Designing a minibinder against bacterial ribulose-phosphate 3-epimerase

Target sequence: MKSVLIAPSLLSCDFSEIASEIKQIELAGAEWLHLDIMDGHFVPNITFGAPVVQKIRPRTKLILDAHLMVDHPAKWIEDFANAGVDRLTAHVESDDVGDCLDKIKALGMKPGITARPATNISEVIKYCDRVDLVLVMTVNPGFGGQKFMADQVQKIQELDKIRRQRKLNFLIEVDGGINDQTARICVDAGADVLVAGNYIFSGDYSQRISALKGT

Starting binder: SFEAMSTEELKRLLAEKEAEYERLKRSGGSAADEARAKELKIAIIAIRNILRRRALEAGEPPRF

Structure prediction before any mutation:
């Protein structure tokens, strides 16, 4: 069985206990920490920014995996780099996404790209040789509690085919409606990293992370 | 690029750039000094991020 990395979504934890929550996730066997950055304009929610990430950075050895859902993302990239983000994913729907990817890389982070579910995967494929990760959204960004969109699985399969054909090494990450069943669907399709929020934080962290890994 | 440099080279380069940045922040004020300080800040951030990631991948204590 293919090994998969687990990136718990910080947004689903108890924010009054962030330090303890991160420690529990790390001890439970997670490898990444997924950071959903929302500005209320690009998506209809406001979450948190670089000052919070800067406080988190020294408290964990997890890979900090930020998903930047903001208007004009180029304005913010340096702040997240300075905060100690390891991977920064930008949306193809953003103006000047190519320049954003260049800036992310120049600041020592691993660039990633994603798109909204309604955006054709061909728009993302244009950049797949310029990134270290492609994130496939299986829910609409900015809303909690959505069901997994099974029709997005073909994007995972197509990206996996393209990276084999072009001999590219980008990781395929999936976010939205991930549980022990949908995890297997995504891994079988080619996913390397699974983002899960409520599934992990609503149960025993270790048991839920082990179930996502298939161990 | 910094990614192509060895960890040892990056550590030396970081120390040099940090020292120059600190000197400029104390005594600089010209437009040229401000431009250089900005260039140094960007490089310092990039080198720190690369070094941290390499330490984490090697199972070593990272510098934050």

All structures and shifts in binding described here are computed predictions, not measurements.

Round 1. The changes are Ile42Leu + Pro61Trp. Binder Ile42, in helix 2, grazes the target's Glu78 and Leu107, while Pro61, in the tail loop, has no lasting contact. Which should bind more strongly, variant or starting design? Result: Neither; they look equivalent, so the start remains the current lead. Leu42 settles against both neighbours and Trp61 lies along target residues Pro58 to Lys61. Losses elsewhere, including binder Lys41's salt bridge to Glu78, may offset this.

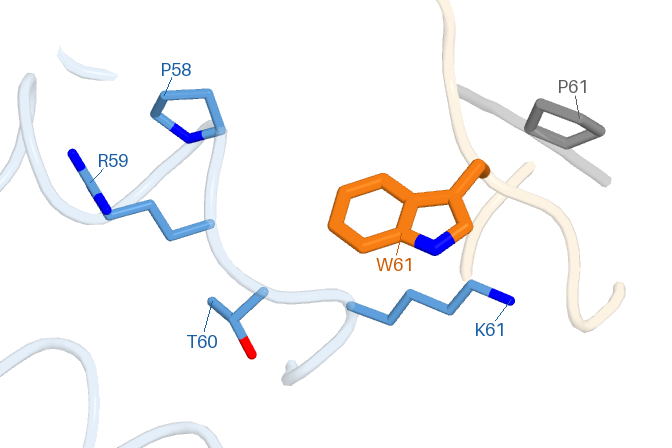
Pro61Trp beside target Pro58, Arg59, Thr60 and Lys61, with the old side chain gray, the new one orange and the target blue. Dashes in these pictures mark polar contacts in a single prediction; the text counts only contacts that most of the models share.

Round 2. Next comes Glu3Trp + Arg53Gln + Pro61Trp. Loop residues Glu3 and Pro61 lack steady partners; Arg53, in helix 2, hydrogen-bonds to the target's Gly108 backbone but sits against its positive Lys110. Might this variant bind more poorly? Result: No; it should bind better, and becomes the lead. Trp3 covers target Lys105 and Gly108 to Lys110, hydrogen-bonding to the Lys105 backbone. Gln53 bonds to the Asp86 and Gly108 backbones, Trp61 touches target Lys61, and binder Glu57 gains a salt bridge with Lys110. Added burial and reduced repulsion probably both help.

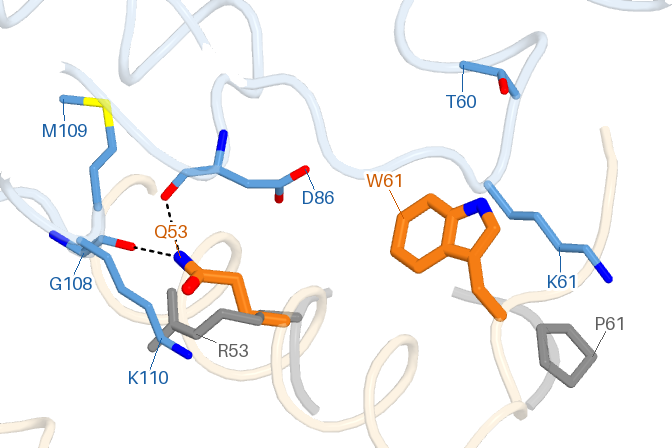
Arg53Gln and Pro61Trp near target Lys61, Asp86, Gly108 and Lys110.

Round 3. Imagine Ile42Gln + Gln53Phe + Leu56Lys, all in helix 2. Ile42 brushes target Glu78 and Leu107, Gln53 makes its backbone bonds, and Leu56 rests on target Lys61 and Ile63. How would affinity compare? Result: Predicted affinity is comparable, and the lead stays. Gln42 hydrogen-bonds to Glu78, Lys56 bonds to the Lys61 backbone, and Phe53 leans on Ile63 and Lys110. These gains may balance the loss of Gln53's bonds and Glu57's salt bridge.

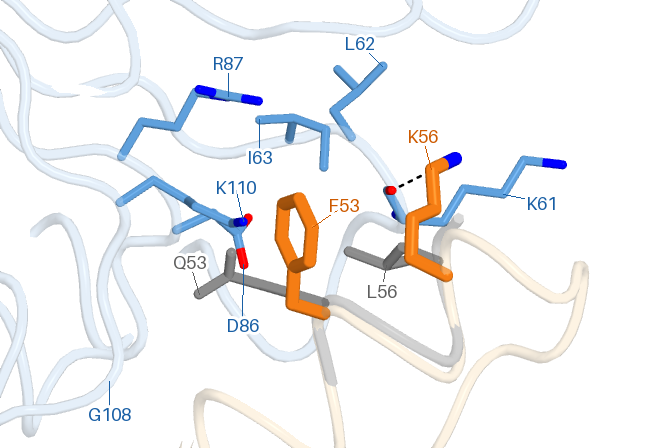
Gln53Phe and Leu56Lys near target Lys61, Ile63, Asp86 and Lys110.

Round 4. Consider Asn49Glu + Arg63Gln + Phe64Ser. Asn49, in helix 2, hydrogen-bonds to the backbones of target Ala81 and Leu107; the two tail residues hold nothing steadily. What happens to predicted affinity? Result: It falls sharply, and the variant cannot be placed reliably on the target. Asn49Glu is the likeliest cause, since a carboxylate cannot donate hydrogen bonds to backbone carbonyls as an amide can.

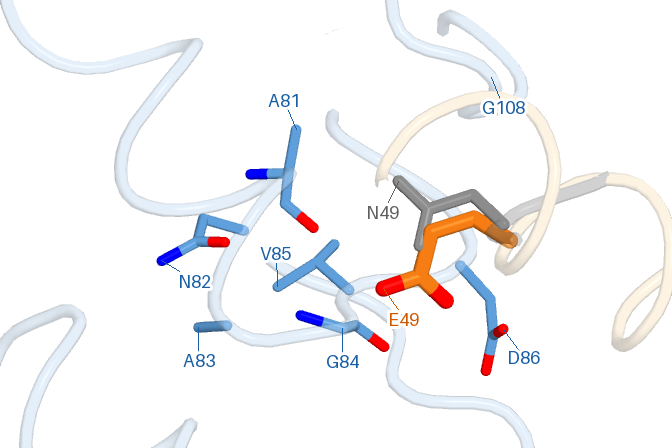
Asn49Glu, laid onto the lead's pose, near target Ala81, Asn82 and Gly108.

Round 5. In helix 2, Ala46 touches target Leu107 and Ile50 touches Gly108. If I introduce Ala46Lys + Ile50Ser, does binding go down? Result: Yes, it is predicted to drop steeply, with no trustworthy bound structure. Lysine may be too large for this close approach, and serine would remove much of the nonpolar cover over Gly108.

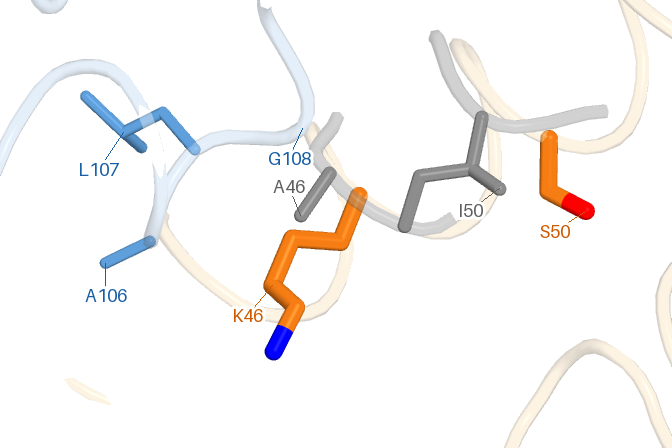
Ala46Lys and Ile50Ser beside target Ala106, Leu107 and Gly108.

Round 6. Now take Lys38Tyr + Ile42Leu in helix 2. Lys38 has no steady partner, and Ile42 only skims target Glu78 and Leu107. Which ranks higher, variant or lead? Result: The variant is predicted to bind more strongly and takes over. Tyr38 lies against Glu78 and hydrogen-bonds to it, while Leu42 fits more closely against Glu78 and Leu107. Ile42Leu brought no net gain in round 1, which hints at the tyrosine, though neither is tested alone.

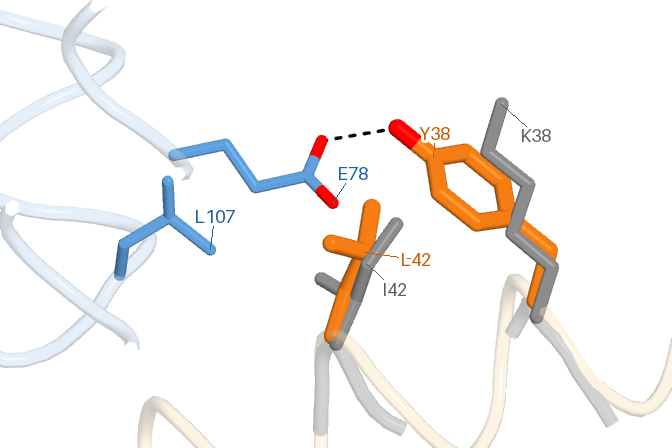
Lys38Tyr and Ile42Leu beside target Glu78 and Leu107.

Round 7. Binder Trp3 covers the target's Lys105 and Gly108 to Lys110, and Leu42 meets Glu78 and Leu107. Might Trp3Ser + Leu42Arg weaken binding? Result: Yes, much poorer binding is expected. Ser3 has no stable contact, Arg42 keeps only Leu107, and binder Tyr38, Ile50 and Gln53 also lose packing. Removing the large ring plausibly loosens the wider interface, although arginine may contribute.

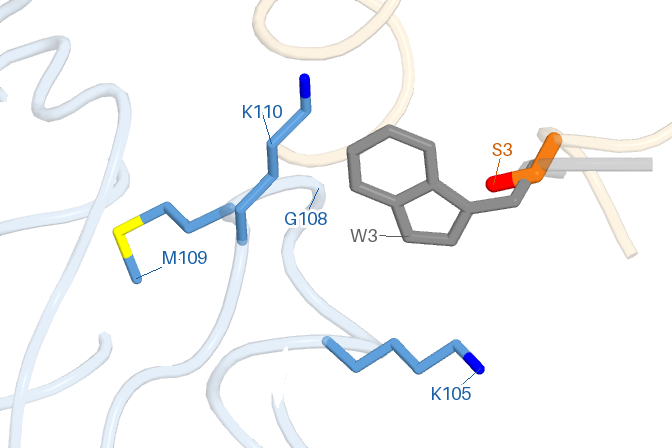
Trp3Ser near target Lys105, Gly108, Met109 and Lys110.

Round 8. Picture Ile45Leu + Ala46Phe + Ile50Leu. Along helix 2, Ile45 rests on target Ala81 and Asn82, Ala46 on Leu107, and Ile50 on Gly108. How would affinity compare? Result: Predicted affinity is far lower, and no dependable binding arrangement emerges. All three remain hydrophobic, so shape is the probable issue, especially a ring in place of alanine's methyl group.

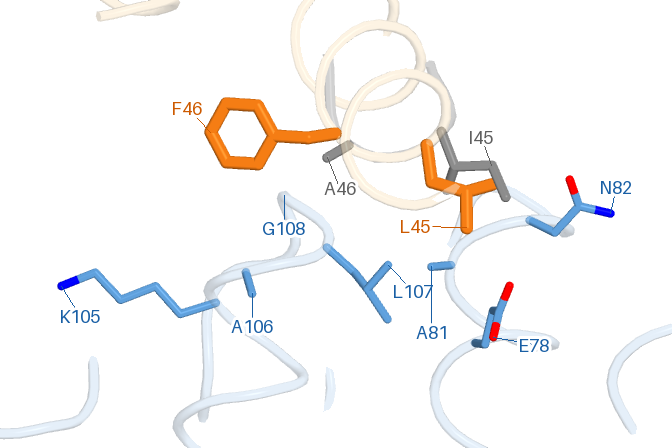
Ile45Leu and Ala46Phe near target Ala81, Asn82 and Leu107.

Round 9. Binder Ile45 meets target Ala81 and Asn82, while Glu57, late in helix 2, pairs with Lys110. What does Ile45Met + Glu57Ser do to predicted affinity? Result: It falls. Met45 keeps the same neighbours, but Ser57 holds nothing, making the missing salt bridge the more apparent explanation.

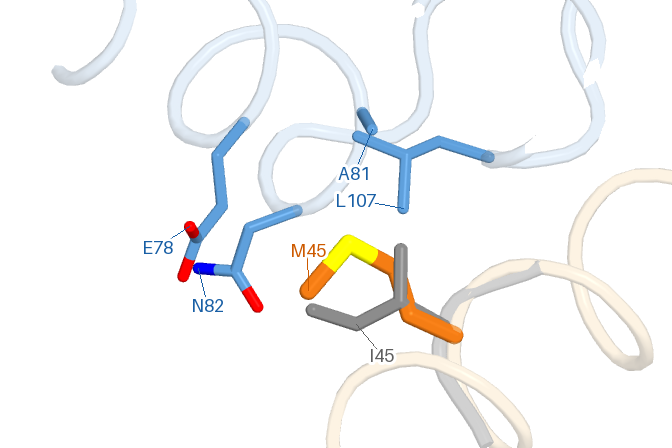
Ile45Met near target Glu78, Ala81, Asn82 and Leu107.

Round 10. Binder Leu56 lies against target Lys61 and Ile63, and Glu57 pairs with Lys110. If I introduce Leu56Asp + Glu57Gln, does binding go down? Result: Yes, a large drop is predicted. Asp56 gives up the packing and brings negative charge near target Asp86, while neutral Gln57 loses hold of Lys110. Repulsion probably compounds the lost attraction.

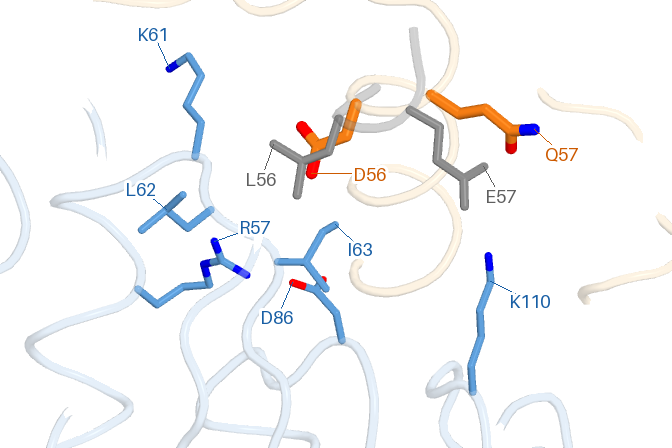
Leu56Asp and Glu57Gln near target Lys61, Ile63, Asp86 and Lys110.

Round 11. Ala46Leu + Ile50Val alters the binder's contacts with target Leu107 and Gly108. Which should bind more strongly, variant or lead? Result: The lead, by a wide predicted margin; the variant's placement is uncertain. Trimming position 50 apparently fails to compensate for enlarging position 46, again suggesting a tight fit.

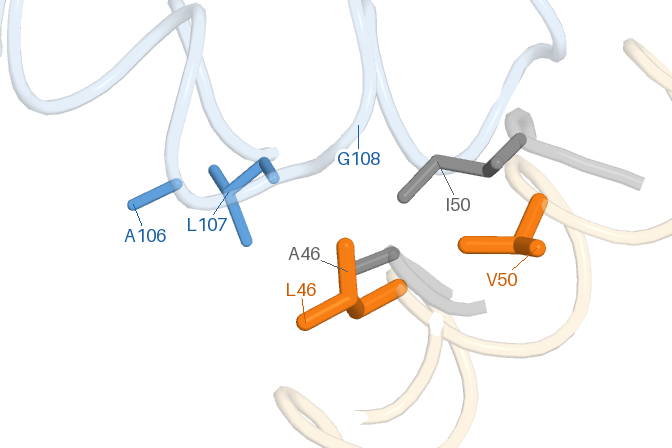
Ala46Leu and Ile50Val beside target Ala106, Leu107 and Gly108.

Round 12. Binder Lys11, in helix 1, has no regular target contact, while Leu56 touches target Lys61 and Ile63. Might Lys11Tyr + Leu56His bind more poorly? Result: No; it should bind better, and is the new lead. Tyr11 likewise has no partner, and His56 keeps only Lys61. Binder Trp61 reaches target Pro58, while Arg52 loses its bond to the target's Val85 backbone. These contacts do not clearly explain the gain.

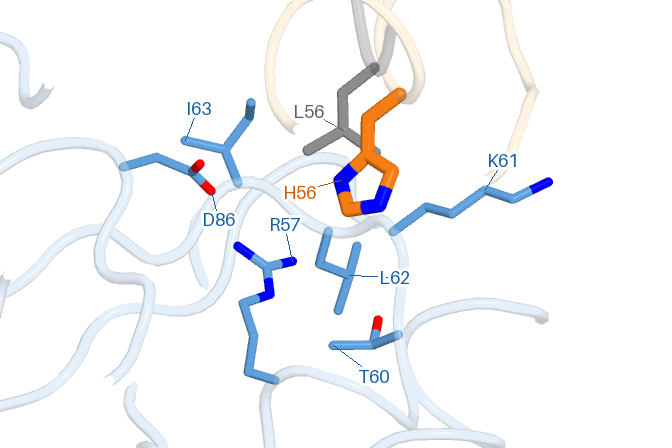
Leu56His near target Lys61, Ile63 and Asp86.

Round 13. Imagine Arg52Leu + Gln53Asp in helix 2. Arg52 lies against the target's like-charged Arg57; Gln53 touches Asp86 and bonds to the Gly108 backbone. How would affinity compare? Result: It is predicted to be much lower. The binder docks differently, with Leu52 on target Leu5 and Trp32 and Asp53 paired with Lys110. Arg52 may help position the helix despite its charge, or aspartate may be unwelcome near Asp86.

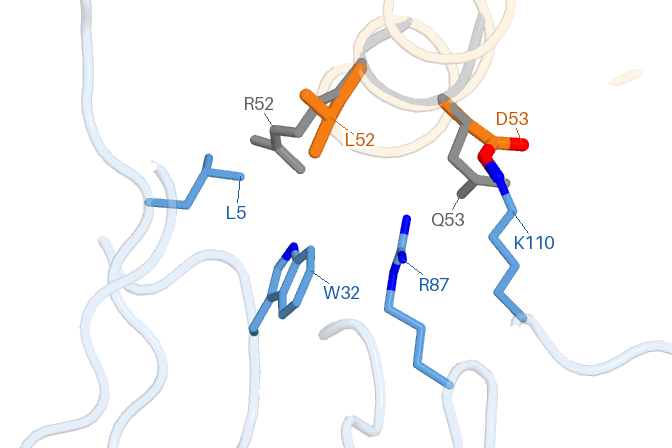
Arg52Leu and Gln53Asp near target Leu5, Trp32 and Lys110, with the lead laid onto the variant's pose.

Round 14. Binder Tyr38 bonds to target Glu78, Ile45 meets Ala81 and Asn82, and Gln53 meets Asp86 and Gly108. What does Tyr38Leu + Ile45Phe + Gln53Trp do to predicted affinity? Result: It falls greatly, leaving no reliable model of the complex. Leucine cannot make tyrosine's hydrogen bond, and the new rings may crowd the interface. Phenylalanine at 53 was tolerated in round 3, so aromatic character there is unlikely to be the whole reason.

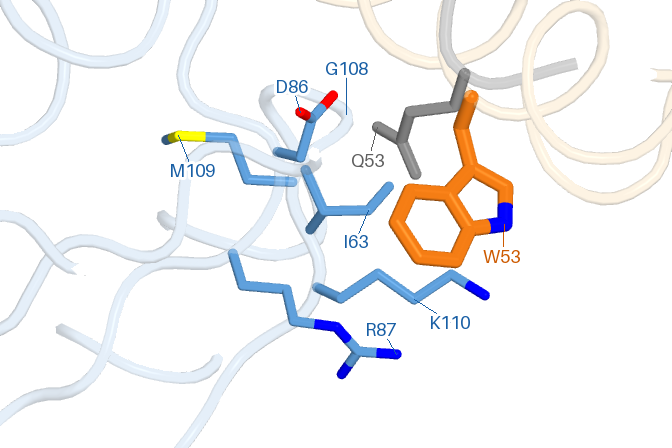
Gln53Trp near target Ile63, Asp86, Gly108 and Lys110.

Round 15. Binder Ala46 touches target Leu107, and Glu57 pairs with Lys110. If I introduce Ala46Ile + Glu57Gln, does binding go down? Result: Yes, it is predicted to drop heavily. Ile46 reaches Ala106 as well as Leu107, but the salt bridge disappears and binder Trp3 loses target Lys105 and Met109. Extra bulk at 46 may disturb the neighbouring fit.

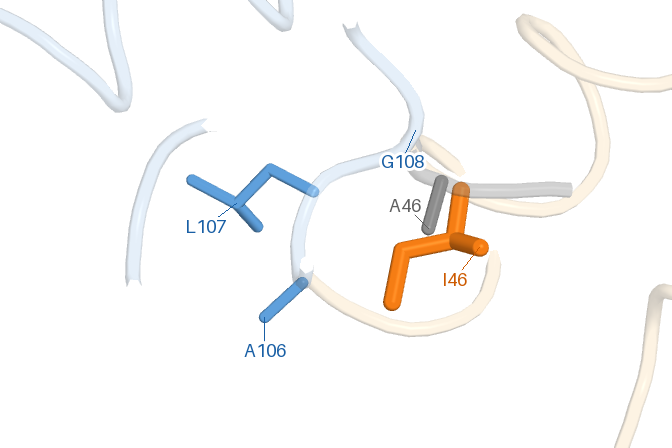
Ala46Ile beside target Ala106, Leu107 and Gly108.

The best design is the round 12 lead, predicted to bind far better than the start through a confidently modelled interface. It carries Glu3Trp + Lys11Tyr + Lys38Tyr + Ile42Leu + Arg53Gln + Leu56His + Pro61Trp.

Final sequence: SFWAMSTEELYRLLAEKEAEYERLKRSGGSAADEARAYELKLAIIAIRNILRQRAHEAGEWPRF

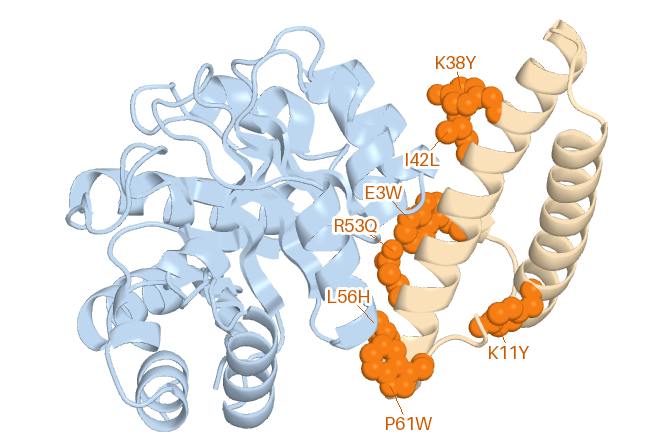
The final complex, with the target pale blue, the binder pale orange and side chains that differ from the start as orange spheres.

What does this target want? With the caution that every change was tested alongside others, the predictions favor a helix fitted closely against its Ala81, Asn82, Leu107 and Gly108. On the binder, that means branched hydrophobic Ile45 and Ile50, small Ala46, and Asn49's amide bonding to the target backbone. At one end, Tyr38, Lys41 and Leu42 surround target Glu78. At the other, neutral Gln53 meets Asp86 and Gly108, acidic Glu57 pairs with Lys110, and His56 and Trp61 rest against target Lys61. A large ring at binder position 3 covers the target's Lys105 and Gly108 to Lys110.

The predictions favor keeping binder Arg52, and avoiding larger side chains at 46, acids at 49, 53 or 56, and loss of either Trp3's ring or Glu57's charge.